# Side-chain chemistry in a minibinder for ribosomal protein bS6

Target, small ribosomal subunit protein bS6 from Candidatus Beckwithbacteria: MSSYELTLVFREDTKDAQSQAKTLVAGIIKTTKVWGVRDLAYPIMGQKRGNYFHLELELEPNQVAPLDKTIRQNDAILRHLLISQA

Starting minibinder, 92 residues: NPEDEGIEVRFDDFGTPEDLRLVKKFVRRAFRLVKEDPNATVEDVIAVGRRVFRRHPLLRELWEEVVGGDYTREEFLIMALGLQDLIAGVRQ

The site lay mostly on the target's strands, with nonpolar W35, L81 and I83 near basic R38 and R79. The binder's first strand paired with the target backbone at L82 and S84, while its first and fourth helices covered the nonpolar surface. All structures and outcomes here are model predictions, untested by experiment.

Each round mutated the working design, the best variant so far. Residues below belong to the binder unless assigned to the target.

## Round 1: R10Y+F76W

R10Y+F76W was predicted to boost binding and became the working design. On the strand, Y10 kept the backbone pairing and added contact with target D68. In the fourth helix, the larger W76 rested on target I83, which phenylalanine had only grazed. Loop residue E74 also gained bonds to target K33 and W35. Either mutation could have supplied the benefit.

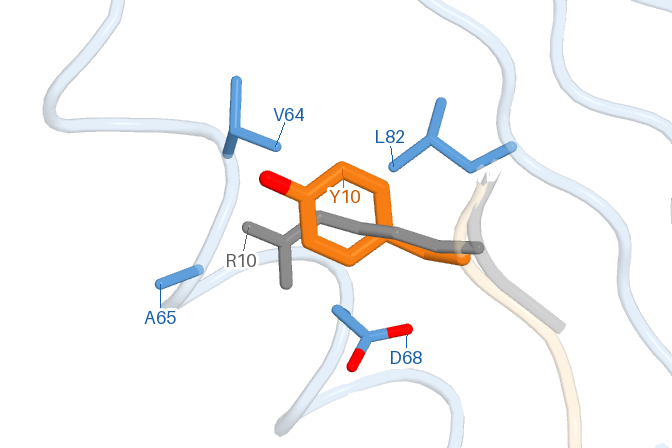
R10Y beside target V64, D68 and L82, with the old side chain gray, the new one orange and target residues blue. Each close-up shows one of several predicted models, with close polar atoms joined by dashes; the text follows the consensus of the predictions, so the two can differ.

## Round 2: G6I+W76K

G6I+W76K came out far behind in the prediction. Loop residue G6 had formed a backbone hydrogen bond with target A86, and W76 had covered target I83. A charged lysine may suit that nonpolar spot poorly, but the variant could not be placed reliably.

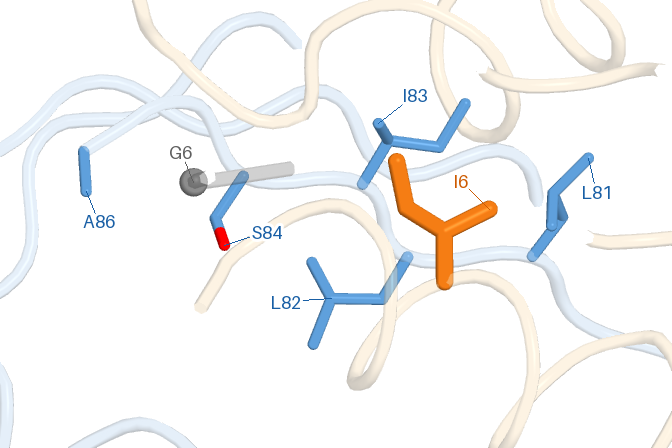
G6I laid onto the earlier pose, near target I83, S84 and A86.

## Round 3: F31D+K35Y

F31D+K35Y was predicted to be severely damaging. In the first helix, F31 had lain against target E5, I83 and Q85, while K35 formed a salt bridge with that glutamate. No dependable pose emerged, though adding an acid and removing a base beside target E5 plausibly caused repulsion.

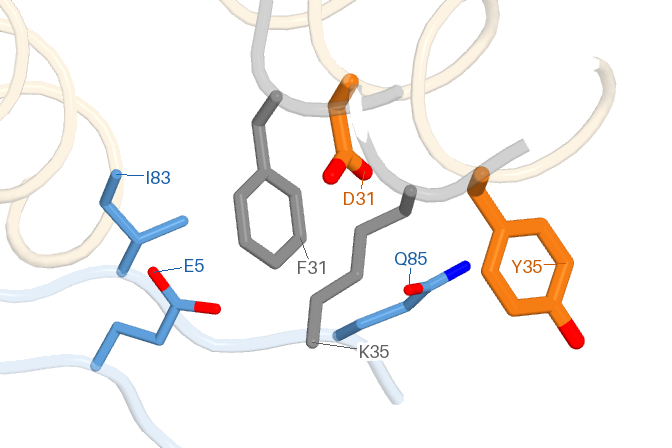
F31D+K35Y overlaid on the earlier pose, with target E5, I83 and Q85.

## Round 4: E74I+L81Q

With E74I+L81Q, the modelled interaction got much weaker. Isoleucine could not keep E74's salt bridge to target K33 or hydrogen bond to target W35. In the fourth helix, L81 had nestled against target T7, Y52 and L81, a surface that polar glutamine only skimmed.

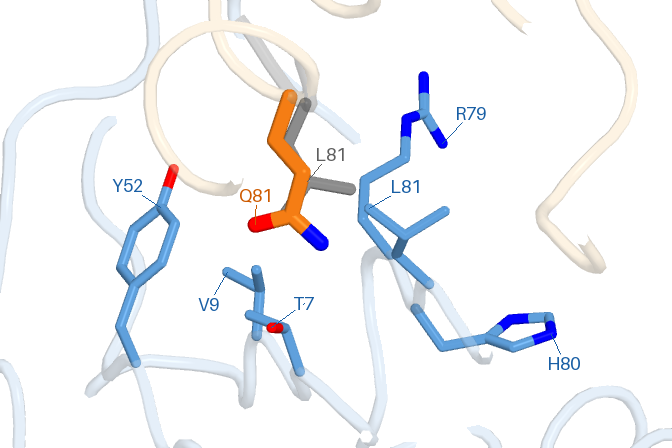
L81Q among target T7, V9, Y52 and L81.

## Round 5: E74I+W76R

E74I+W76R was far inferior by the score. I74 held no lasting contact, and R76 lay against target D39 instead of target I83. The binder shifted, separating L77 from target W35 and E75 from target R38, which suggested a disturbance well beyond the mutated sites.

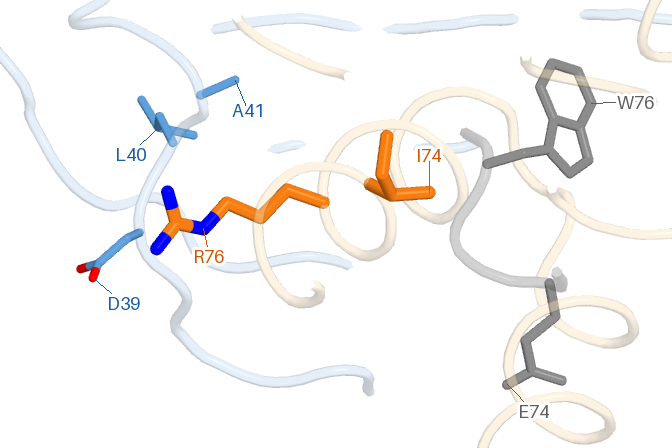
W76R+E74I with target D39, L40 and A41, the old binder laid onto the new pose.

## Round 6: Y10V+Q84D

Y10V+Q84D was predicted to diminish binding sharply. Y10 had spanned target V64, D68 and L82, while Q84, in the fourth helix, brushed target R79 and H80. Valine may have been too short, but the pose was too uncertain to establish a cause.

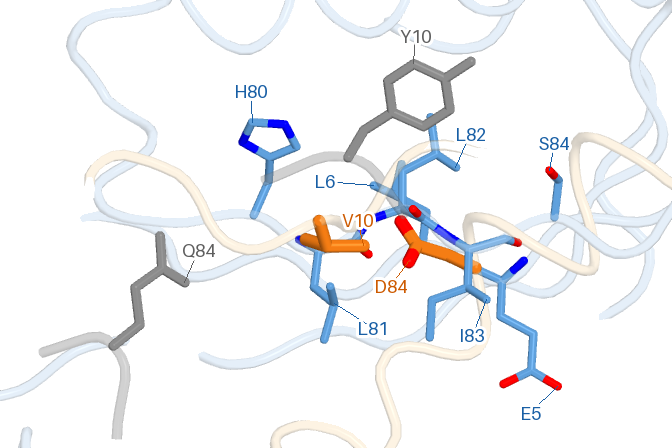
Y10V+Q84D superimposed on the earlier pose, with target E5, L6 and H80 through S84.

## Round 7: F11I+F14D

F11I+F14D came out ahead in the prediction and was carried forward. In the loop after the strand, I11 preserved the contact with target L81 and the backbone hydrogen bond to target R72. D14 replaced an aromatic contact with a salt bridge to target R79. Charge pairing was a plausible benefit, although the mutations were not separated and E74 lost its two polar bonds.

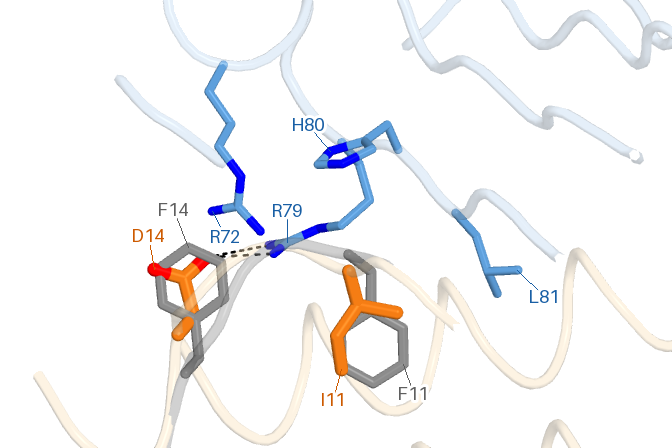
F11I+F14D beside target R72, R79, H80 and L81.

## Round 8: Y10R+L77P

The modelled interaction got stronger with Y10R+L77P, which became the working design. Restoring arginine kept the packing at position 10 and added a salt bridge to target D68. P77 touched target T7 and W35, where leucine had touched target W35 and L81. Proline often fits near a helix's beginning, which may explain its acceptance in the fourth helix.

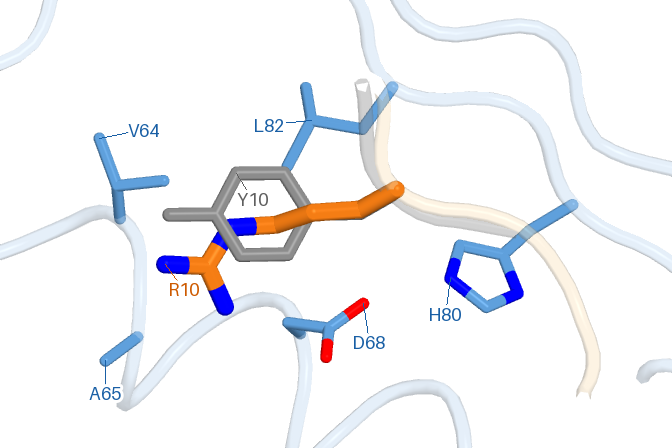
Y10R with target V64, D68 and L82.

## Round 9: D14W+I78E

D14W+I78E fell far behind in the prediction. W14 still touched target R79 but could not pair with its charge. In the fourth helix, E78 gained a salt bridge to target R38 while giving up isoleucine's contact with target W35. The new ion pair apparently could not offset these losses.

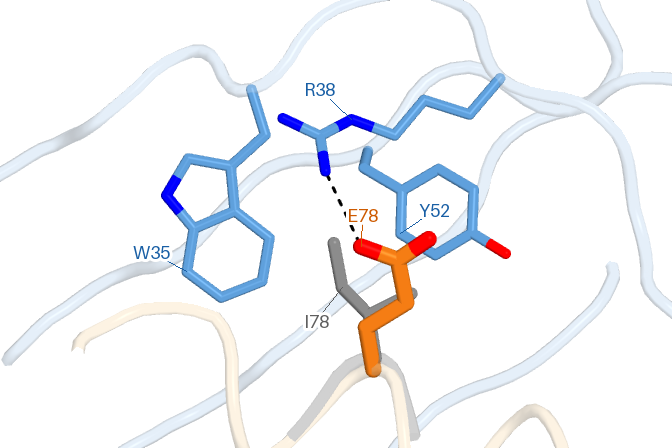
I78E near target W35, R38 and Y52.

## Round 10: V9Y+D12P

V9Y+D12P was predicted to be highly damaging. On the strand, Y9 reached target I83, whereas valine had made only glancing contacts. However, loop residue D12 had formed a salt bridge with target R79 and hydrogen bonds with target H80. Proline merely leaned on the arginine, so the lost polar network was a likely cost.

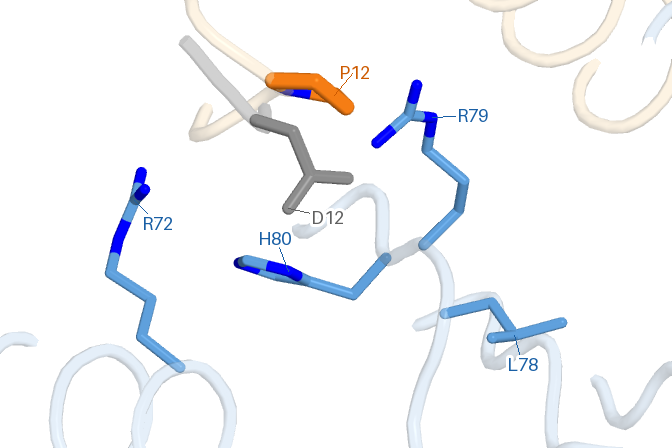
D12P beside target R72, R79 and H80.

## Round 11: I7L+D13Y

I7L+D13Y was inferior by the score. L7 settled against target Q85, firming up a faint strand contact. In the loop, Y13 lost aspartate's salt bridge to target R72 and found no stable partner. D12 switched its bridge from target R79 to target R72, suggesting that the loop had too few acids to serve both arginines fully.

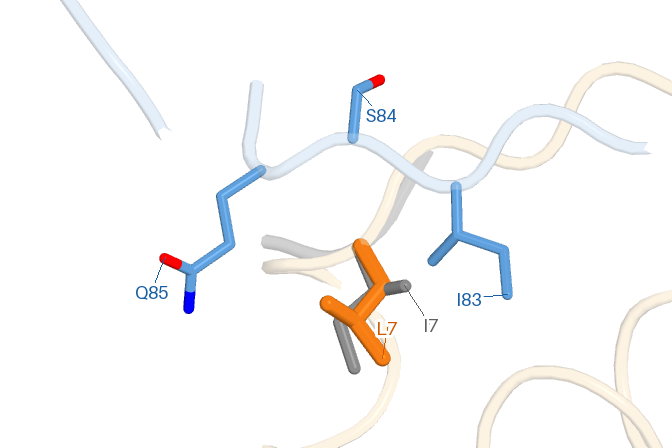
I7L alongside target I83, S84 and Q85.

## Round 12: G6I+I7S

G6I+I7S was predicted to be tolerated, with no clear gain, and was not kept. I6 lost the backbone hydrogen bond to target A86, while S7 touched target I83 and bonded to the backbone of target S84. These effects may have cancelled out.

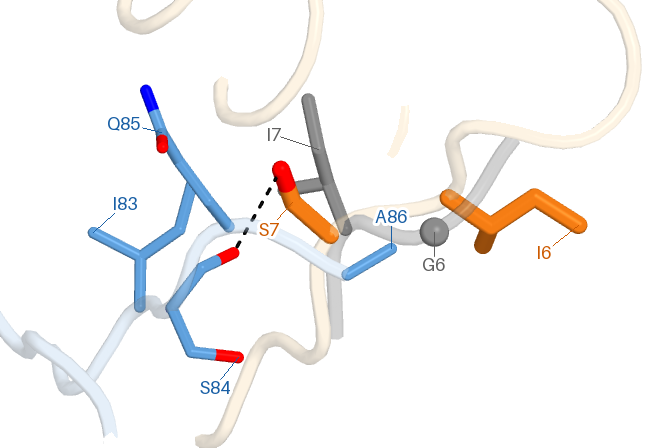
G6I+I7S along target I83 through A86.

## Round 13: E74L+G89L

E74L+G89L was predicted to diminish binding. Position 74 made little contact before or after. In the fourth helix, L89 reached target Y42, but D85 lost its contact with that ring and E75 lost its bridge to target R38. The added bulk may have displaced useful neighbors.

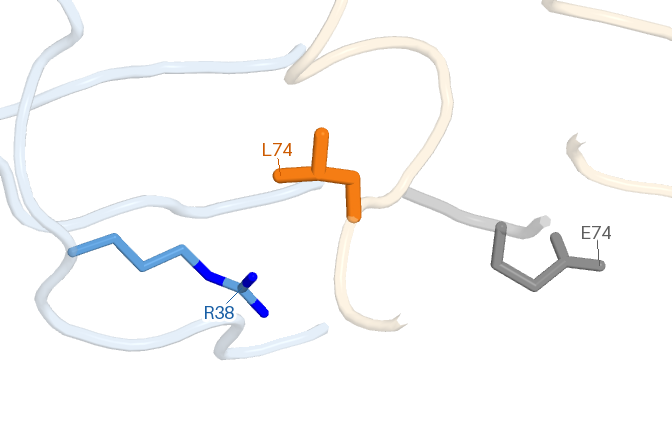
E74L near target R38, the old binder laid onto the new pose.

## Round 14: R10Y+Q84M

R10Y+Q84M came out about level in the prediction, so the working design stood. Y10 retained the packing and backbone pairing without the bridge to target D68, and M84 drew away from target R79. Neither lost interaction seemed essential.

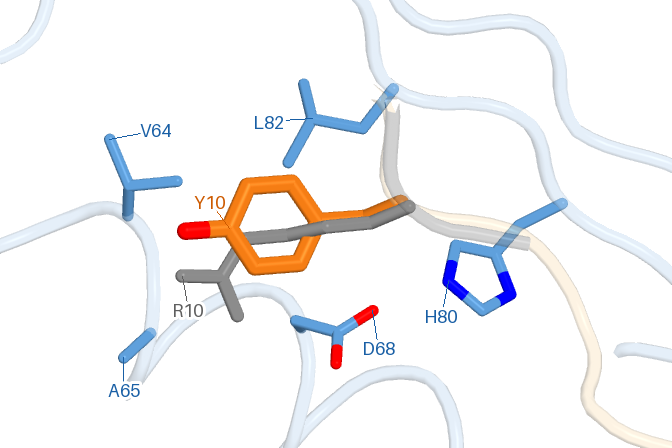
R10Y against target V64, D68 and L82.

## Round 15: D14N+P77D

The modelled interaction became much weaker with D14N+P77D. Neutral N14 gave up the salt bridge to target R79. D77 stayed against target W35 and formed hydrogen bonds with target T7 and H54, but these may not have repaid the cost of taking a charge out of water.

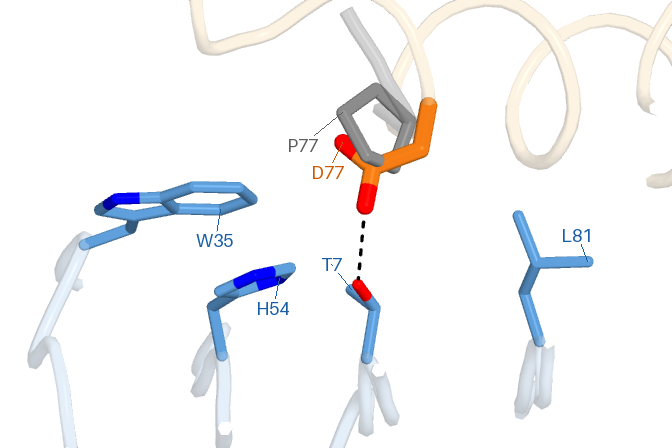
P77D among target T7, W35, H54 and L81.

## Round 16: I11Y+L81S

I11Y+L81S was greatly inferior by the score. Y11 kept isoleucine's contacts and added target H80. Small, polar S81 lost leucine's close fit against target T7, R79 and H80, probably leaving that space underfilled. R10 also lost its bridge to target D68.

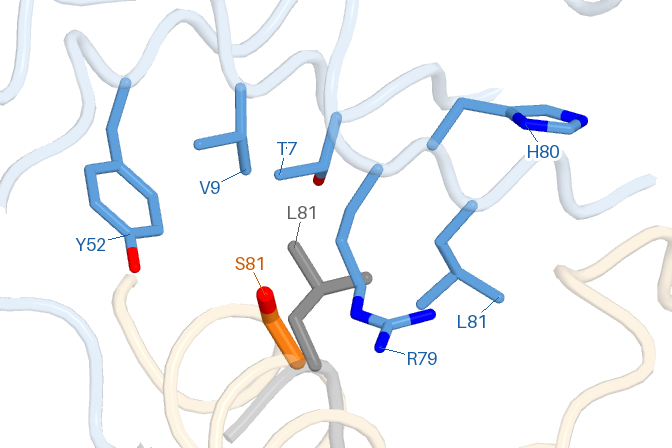
L81S with target T7, Y52, R79 and H80.

## Round 17: F31E+L81Y

F31E+L81Y was predicted to diminish binding greatly. Y81 touched more of the target than leucine had and bonded to the backbone of target T7 and L81. E31 still met target I83 but brought a negative charge close to target E5. Repulsion would fit round 3 as well, although a penalty from the bulky tyrosine could not be excluded.

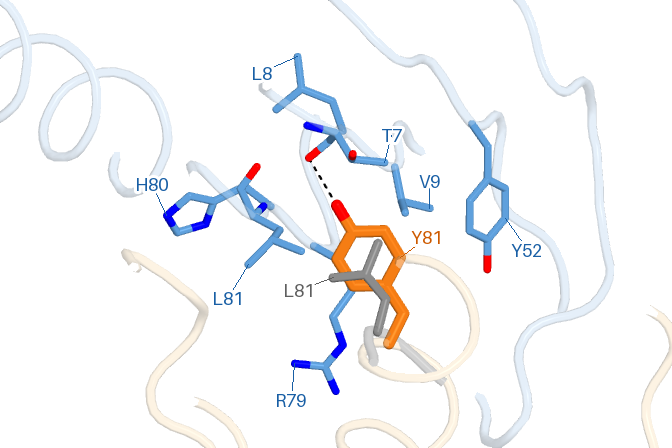
L81Y among target T7, V9, Y52 and L81.

## Round 18: R28K+Q84M

R28K+Q84M left the modelled interaction essentially unchanged and was not adopted. Position 28, in the first helix, had no persistent target partner as either base. Methionine again loosened the contact with target R79 at little apparent cost.

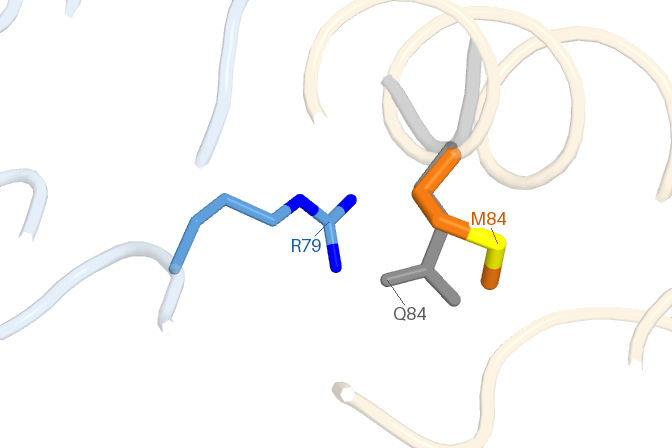
Q84M beside target R79.

## Round 19: E8Q+E75L

E8Q+E75L was predicted to be tolerated, without displacing the working design. Q8 preserved the bonds to target S84, which relied on the binder's backbone. L75 still rested on target W35 but gave up the salt bridge to target R38, suggesting that this pair was dispensable.

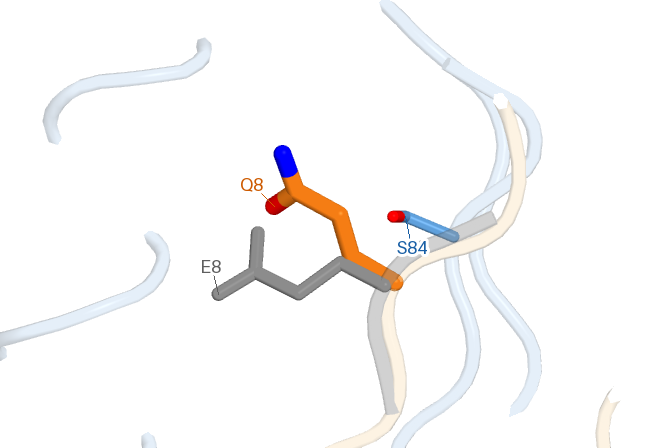
E8Q next to target S84.

## The resulting design

The best design came from round 8. It differed from the start by F11I+F14D+F76W+L77P and was far ahead of it in the prediction, with a confidently modelled interface.

Final sequence: NPEDEGIEVRIDDDGTPEDLRLVKKFVRRAFRLVKEDPNATVEDVIAVGRRVFRRHPLLRELWEEVVGGDYTREEWPIMALGLQDLIAGVRQ

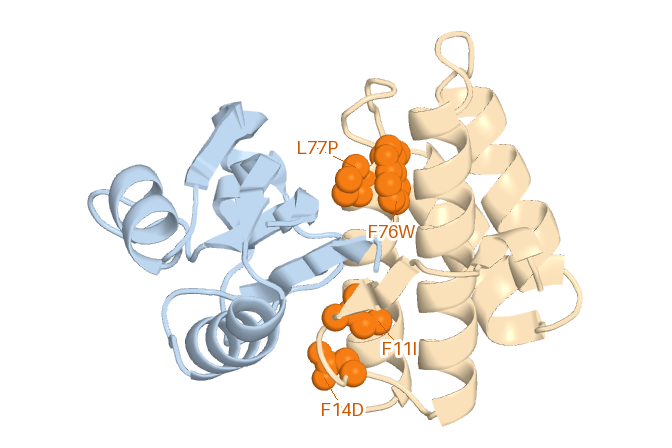
The final complex, with the target pale blue, the binder pale orange and side chains that differ from the start as orange spheres.

## What the target wants

Because mutations came in pairs, preferences at single positions remained inferences. The predictions favored a strand paired through positions 8 and 10 with target S84 and L82, carrying a long side chain, arginine or tyrosine, at 10. After it, they favored nonpolar I11 and the acidic run D12, D13 and D14, facing target R72, R79 and H80.

On the helices, the preferred design placed aromatic F31 and W76 on target I83, nonpolar P77 and I78 on target W35, and leucine at 81 near target T7. K35 and D85 supplied complementary charges for target E5 and R79, respectively.

The predictions disfavored variants that removed loop acids, put an acid at 31, introduced charge at 76 through 78, or replaced the leucine at 81 with a more polar residue. Positions 8, 28 and 75 allowed more freedom, as did 84 when given methionine.